User: The target is the UPF0125 protein HKP03_05495 from Pseudomonadota: MAADEGRSRIDVEVAYATAEKQRIVKLSVEDGCTVEEAIERSNIRDEFPGLEVNPAAVGVFSRKVPLGHRLRDGDRVEIYRPLIADPKESRRARAKGGATES

The starting antibody Fv, with heavy (HC) and light (LC) chains each numbered sequentially, is: VH: QVQLQQSGPRLVRPSQTLSLTCAISGDSITSEKYFWSWIRQSPSRGLEWLGRTRTALLYLNDYAVSVKSRITVNPDTSRNQFTLQLNSVTPEDTALYYCARIPFIFDDDYNPDSGYWGQGTLVTVSS VL: QSALTQPASVSGSPGQSITISCTGTSSDIGRFDDVNWYQQHPDKAPKVLLYEVSKRPSGVSSRFSGSKSGNTASLTISGLQAEDQADYHCSSLAVGEAWVFGGGTKLTVL

Model: All structures and binding outcomes here are computed predictions, so experiments might show something different.

User: HC Glu32 rests against target Leu83, and HC Tyr59 against target Thr18 and Ala19. Would HC E32D+Y59G be a gain or a loss for binding?

Model: Neither one, by prediction. The variant cannot be placed reliably on the target, so contacts offer no explanation. The starting antibody remains the working design.

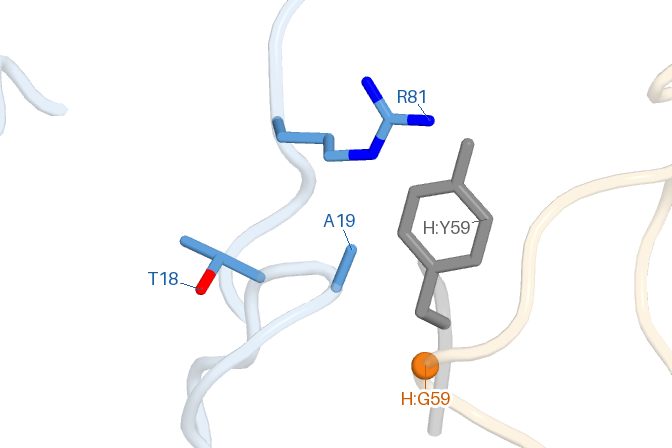
HC Y59G is overlaid on the earlier pose, with the old side chain gray, the new residue orange, and target Thr18, Ala19 and Arg81 blue. Dashes in these pictures mark polar contacts in a single prediction; the description keeps to bonds found in a majority of the models.

User: LC Gly96 grazes target Phe61 and Gly74. Is LC G96R an improvement?

Model: Yes, a large predicted improvement, and it becomes the working design. The arginine only brushes those residues and target Asp11, Glu13 and Arg76, while the antibody repositions. A positive charge may suit the nearby acids, but such light contacts hardly explain the size of the gain.

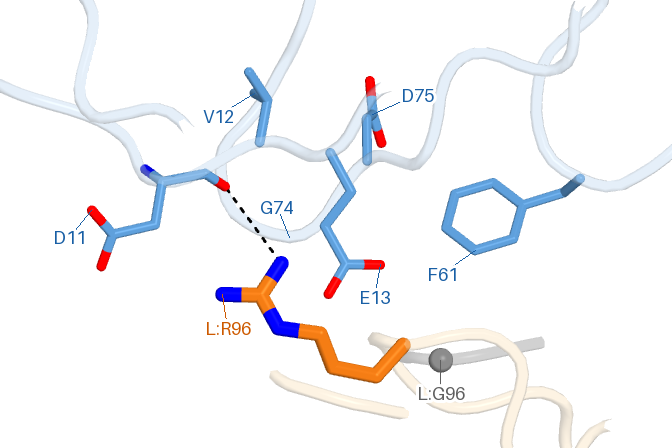
LC G96R is shown with target Asp11, Glu13, Phe61 and Gly74.

User: HC Leu58 packs against target Tyr16, Ala17, Glu78 and Tyr80. Is HC L58G enhancing, neutral or detrimental for affinity?

Model: Detrimental, as modelled, so leucine stays. Glycine merely skims target Ala17, Thr18 and Arg81, and in the altered pose HC Leu57 loses its backbone hydrogen bond with target Arg81. Leucine's bulk probably anchors this loop.

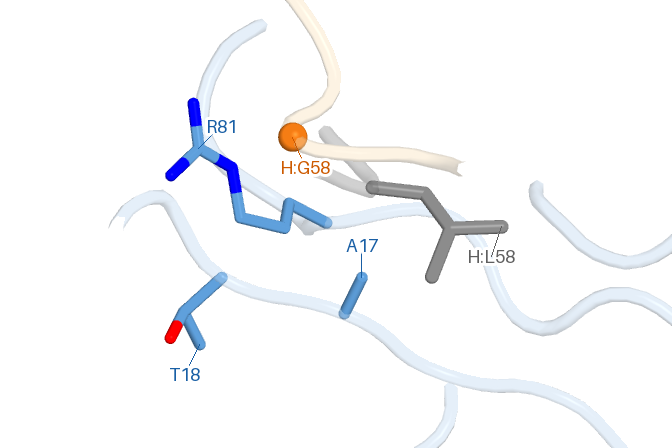
HC L58G is shown with target Ala17, Thr18 and Arg81.

User: HC Phe35 lightly touches target Ser62, and HC Leu60 lies against target Ala17, Gln22 and Ile24. Is HC F35I+L60R a tighter or a looser binder?

Model: Looser, by prediction, and it is dropped. HC Ile35 has no lasting contact, and HC Arg60 only grazes target Ile24. The antibody moves, gaining a salt bridge from HC Glu32 to target Arg81 but losing the backbone bond to that residue. Lost hydrophobic packing may contribute, though neither mutation is isolated.

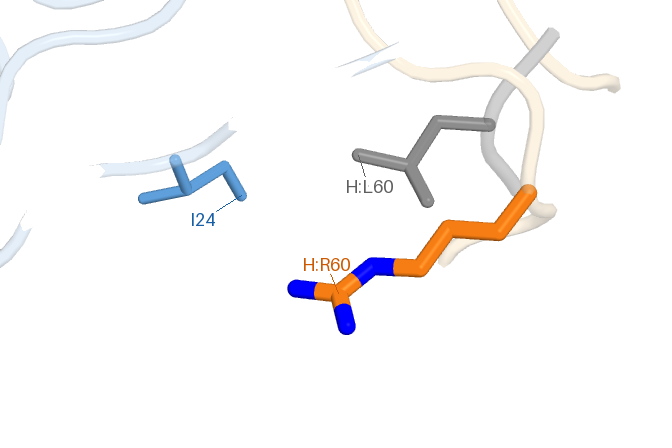
HC L60R is shown with target Ile24.

User: HC Arg54 hydrogen-bonds to target Ser62 and pairs with target Glu78, close to target Arg76. LC Arg31 contacts the target's Arg72, Asp73 backbone and Asp75. Does HC R54Y + LC R31Q favour binding or disfavour it?

Model: It strongly disfavours predicted binding and is discarded. No reliable pose emerges, so the cause is uncertain. Both mutations remove a charge, and losing the salt bridge from LC Arg31 to target Asp75 is one possibility.

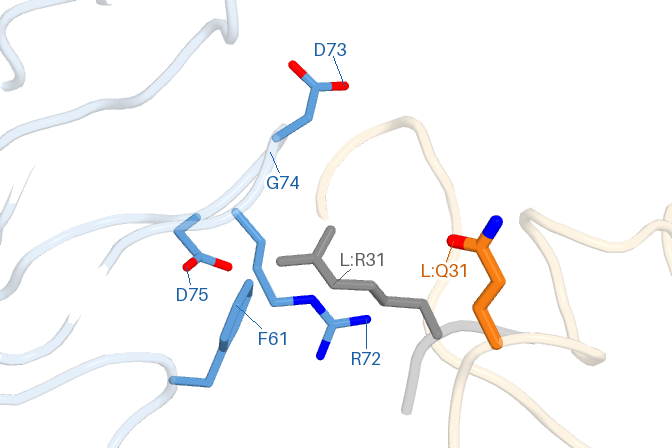
LC R31Q is overlaid on the earlier pose beside target Arg72, Asp73 and Asp75.

User: HC Leu60 still meets target Ala17, Gln22 and Ile24, and HC Phe104 sits against target Ser62. Would HC L60R+F104N be a gain or a loss?

Model: A computed loss, so neither is kept. In a changed pose, HC Arg60 takes over the bonds to target Ser62 and Glu78 from HC Arg54, while HC Asn104 just reaches target Leu83. Exchanging polar partners apparently does not repay the removal of two hydrophobic side chains.

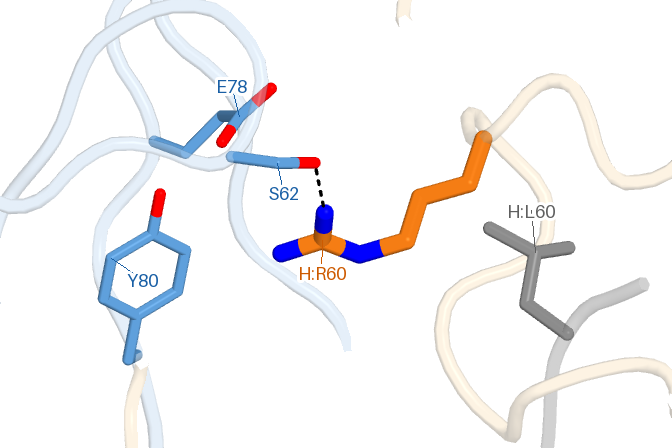
HC L60R is shown with target Ser62, Glu78 and Tyr80.

User: LC Asp34 forms a salt bridge with target Arg63. Is LC D34W an improvement?

Model: No, it is a predicted step backward, and aspartate stays. Tryptophan lies against target Arg63 but cannot balance its charge, which suggests that this spot prefers an acid to added bulk.

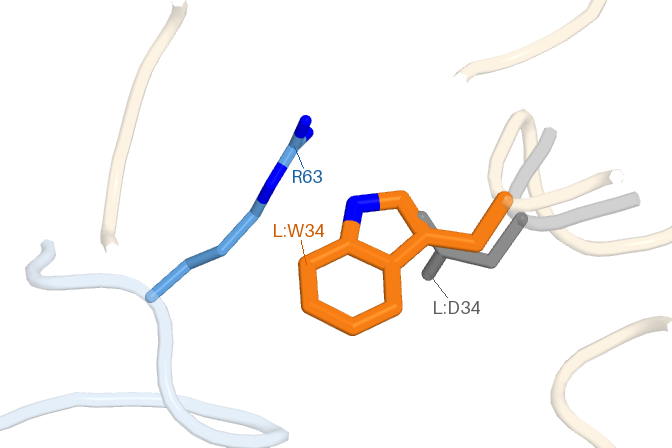
LC D34W is shown with target Arg63.

User: HC Arg54 bonds to target Ser62 and Glu78, and HC Tyr59 touches target Thr18, Ala19 and Arg81. How would you classify HC R54Q+Y59P: enhancing, neutral or detrimental?

Model: Enhancing, in the predictions, making this the working design. HC Gln54 has no stable contact, while HC Pro59 fits against target Ala17, Thr18 and Arg81. The pose adjusts, and LC Arg96 gains a salt bridge with target Asp73. Proline may stiffen the loop, and glutamine may ease repulsion from target Arg76, although HC Arg52 now sits near that charge. Neither mutation can be credited alone.

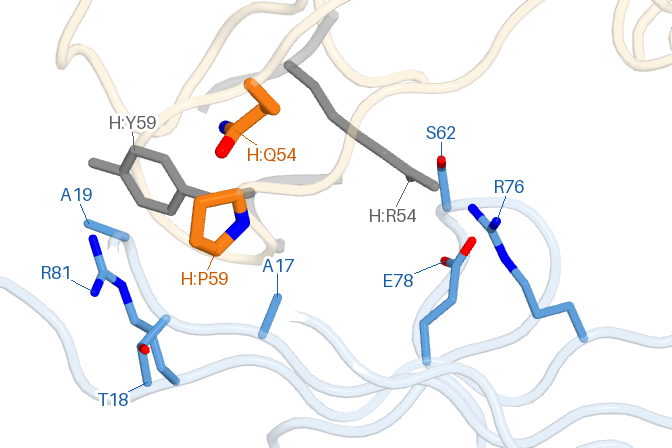
HC R54Q+Y59P is shown with target Ala17, Thr18, Ser62, Arg76, Glu78 and Arg81.

User: HC Phe35 now rests on target Ser62, and HC Ile105 skims target Ser62 and Arg63. Is HC F35T+I105L tighter or looser than the working design?

Model: Tighter, as computed, and both mutations carry forward. HC Thr35 makes no persistent contact, but HC Leu105 nestles against target Ser62, Arg63, Lys64 and Tyr80. Leucine branches farther from the backbone than isoleucine and may fit better here, though the threonine could also contribute.

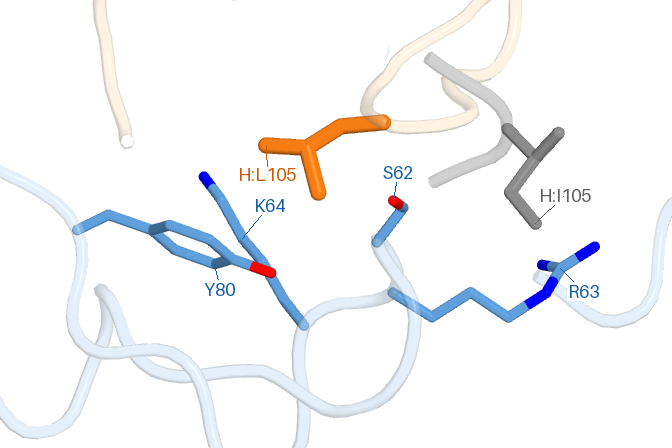
HC I105L is shown with target Ser62, Arg63, Lys64 and Tyr80.

User: HC Thr55 makes a backbone hydrogen bond to target Arg81, and HC Leu58 contacts target Tyr16, Glu78 and Tyr80. Does HC T55I+L58I favour binding or disfavour it?

Model: It disfavours modelled binding, so the working design stands. HC Ile55 loses the hydrogen bond, and HC Ile58 trades target Tyr16 for Ala15. Either change could disturb how the loop sits.

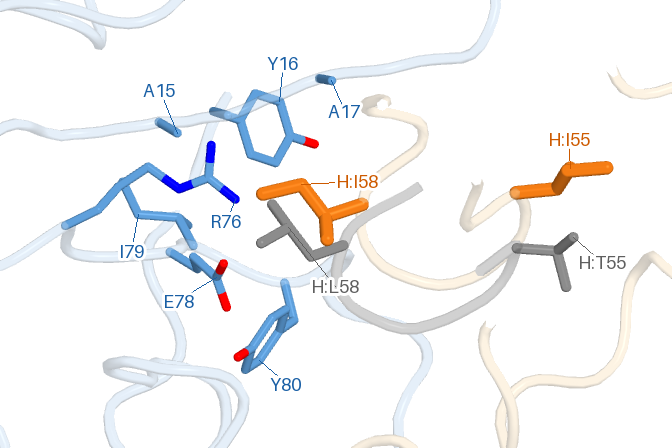
HC T55I+L58I is shown with target Ala15, Tyr16, Glu78 and Tyr80.

User: HC Leu58 has those same contacts, while HC Asp108 has no regular partner on the target. Would HC L58Y+D108N be a gain or a loss?

Model: A large predicted loss, and it is set aside. HC Tyr58 meets target Ala15, Glu78 and Tyr80, and HC Asn108 remains unengaged. The antibody shifts, bringing HC Asp62 near the like-charged target Glu78 and taking HC Leu57 off target Tyr80. The ring may be too bulky, though its effect is not isolated.

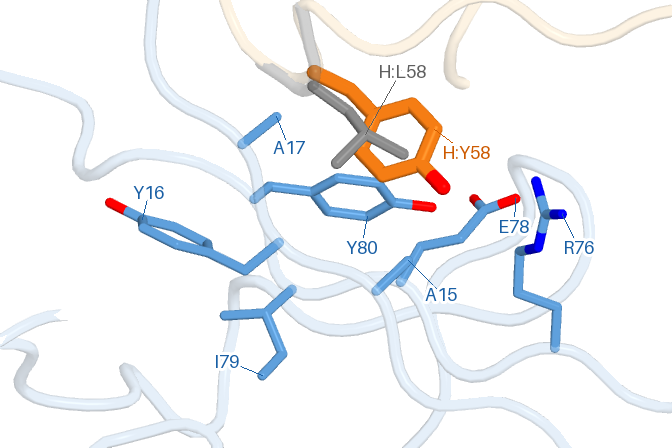
HC L58Y is shown with target Ala15, Tyr16, Glu78 and Tyr80.

User: Is HC D108Y alone, replacing that unengaged aspartate, an improvement?

Model: No, predicted binding is on par, and aspartate stays. Tyrosine finds no steady partner either. This tolerance points to HC L58Y as the likelier problem in the previous variant.

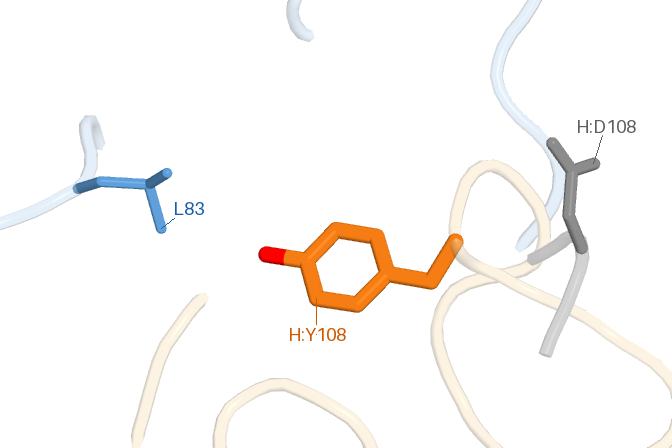
HC D108Y is shown with target Leu83.

User: HC Phe104 lies against target Ser62 and Tyr80, with a backbone hydrogen bond to the serine, while HC Asp109 has no lasting contact. Is HC F104E+D109V enhancing, neutral or detrimental?

Model: Detrimental to expected affinity, so it is not adopted. HC Glu104 only brushes target Ser62, and HC Val109 stays unengaged. Target Arg63 loses its contact with HC Phe106 and its salt bridge with LC Glu52. Lost aromatic packing is a plausible cause, though the valine may share responsibility.

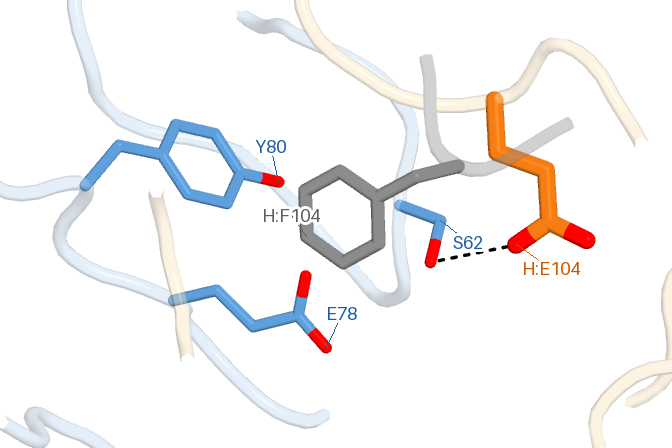
HC F104E is shown with target Ser62, Glu78 and Tyr80.

User: HC Leu57 touches target Tyr80 and Leu83 and bonds backbone to backbone with target Arg81, while HC Asp108 remains free. Is HC L57D+D108S tighter or looser?

Model: Far looser, by prediction, and it is dropped. HC Asp57 keeps the backbone bond but leaves target Leu83, and HC Thr55 and Ala56 lose their bonds to target Arg81. HC Ser108 has no steady contact, so a charge on this hydrophobic patch is the likelier cause.

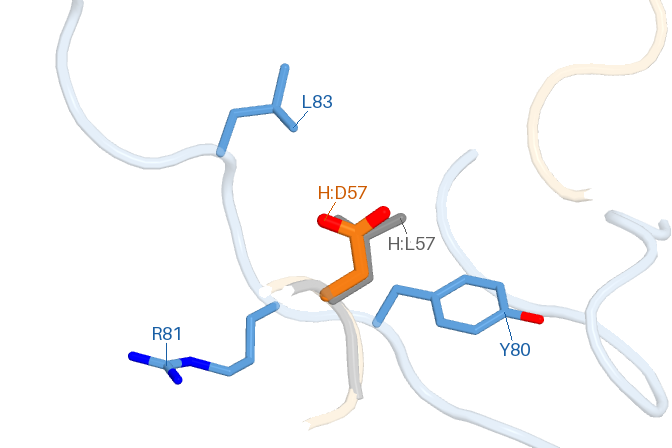
HC L57D is shown with target Tyr80, Arg81 and Leu83.

User: Does HC L57P, replacing that same leucine, favour binding or disfavour it?

Model: It strongly disfavours computed binding, so leucine stays. Proline still touches target Tyr80 and hydrogen-bonds to target Arg81, but the backbone-to-backbone pairing disappears, along with the contact with target Leu83 and the bond from HC Ala56. Proline's missing amide hydrogen and shorter reach probably both matter.

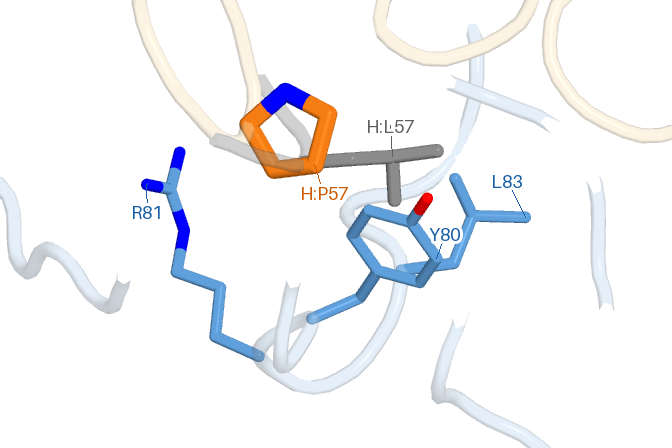
HC L57P is shown with target Tyr80, Arg81 and Leu83.

User: Which design is best overall?

Model: The working design, with HC F35T+R54Q+Y59P+I105L and LC G96R, is predicted to bind far better than the start, with moderate confidence in its interface. Its sequence is: VH: QVQLQQSGPRLVRPSQTLSLTCAISGDSITSEKYTWSWIRQSPSRGLEWLGRTQTALLPLNDYAVSVKSRITVNPDTSRNQFTLQLNSVTPEDTALYYCARIPFLFDDDYNPDSGYWGQGTLVTVSS VL: QSALTQPASVSGSPGQSITISCTGTSSDIGRFDDVNWYQQHPDKAPKVLLYEVSKRPSGVSSRFSGSKSGNTASLTISGLQAEDQADYHCSSLAVREAWVFGGGTKLTVL

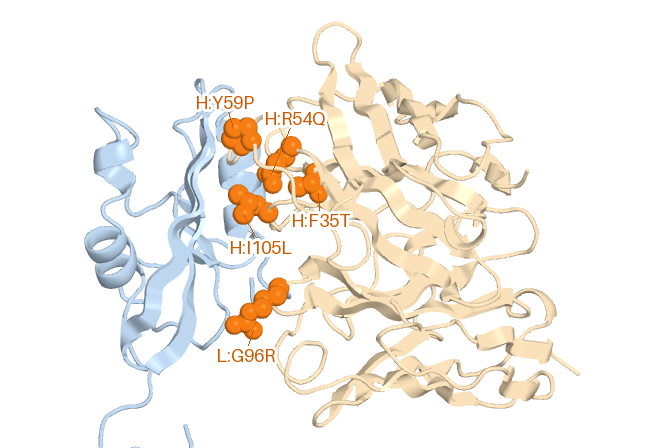
The final complex shows the target in pale blue and the binder in pale orange, with mutated side chains as orange spheres.

User: What does this target want from a binder?

Model: The predictions favour an HC loop whose backbone at positions 55 to 57 hydrogen-bonds to target Arg81, with HC Leu57 and Leu58 covering target Tyr16, Tyr80 and Leu83. They also favour hydrophobic HC Pro59, Leu60, Phe104 and Leu105, although that evidence comes from paired mutations.

Around this packing, they favour complementary charges: an acid at LC 34 for target Arg63, and arginine at LC 96, the clearest single gain, near target Asp73. LC Arg31, facing target Asp75, is probably worth keeping too.

They argue against proline or aspartate at HC 57, glycine at HC 58 and tryptophan at LC 34. Less directly, they discourage isoleucine or tyrosine at HC 58, arginine at HC 60 and polar replacements at HC 104. HC 108 appears to offer little either way.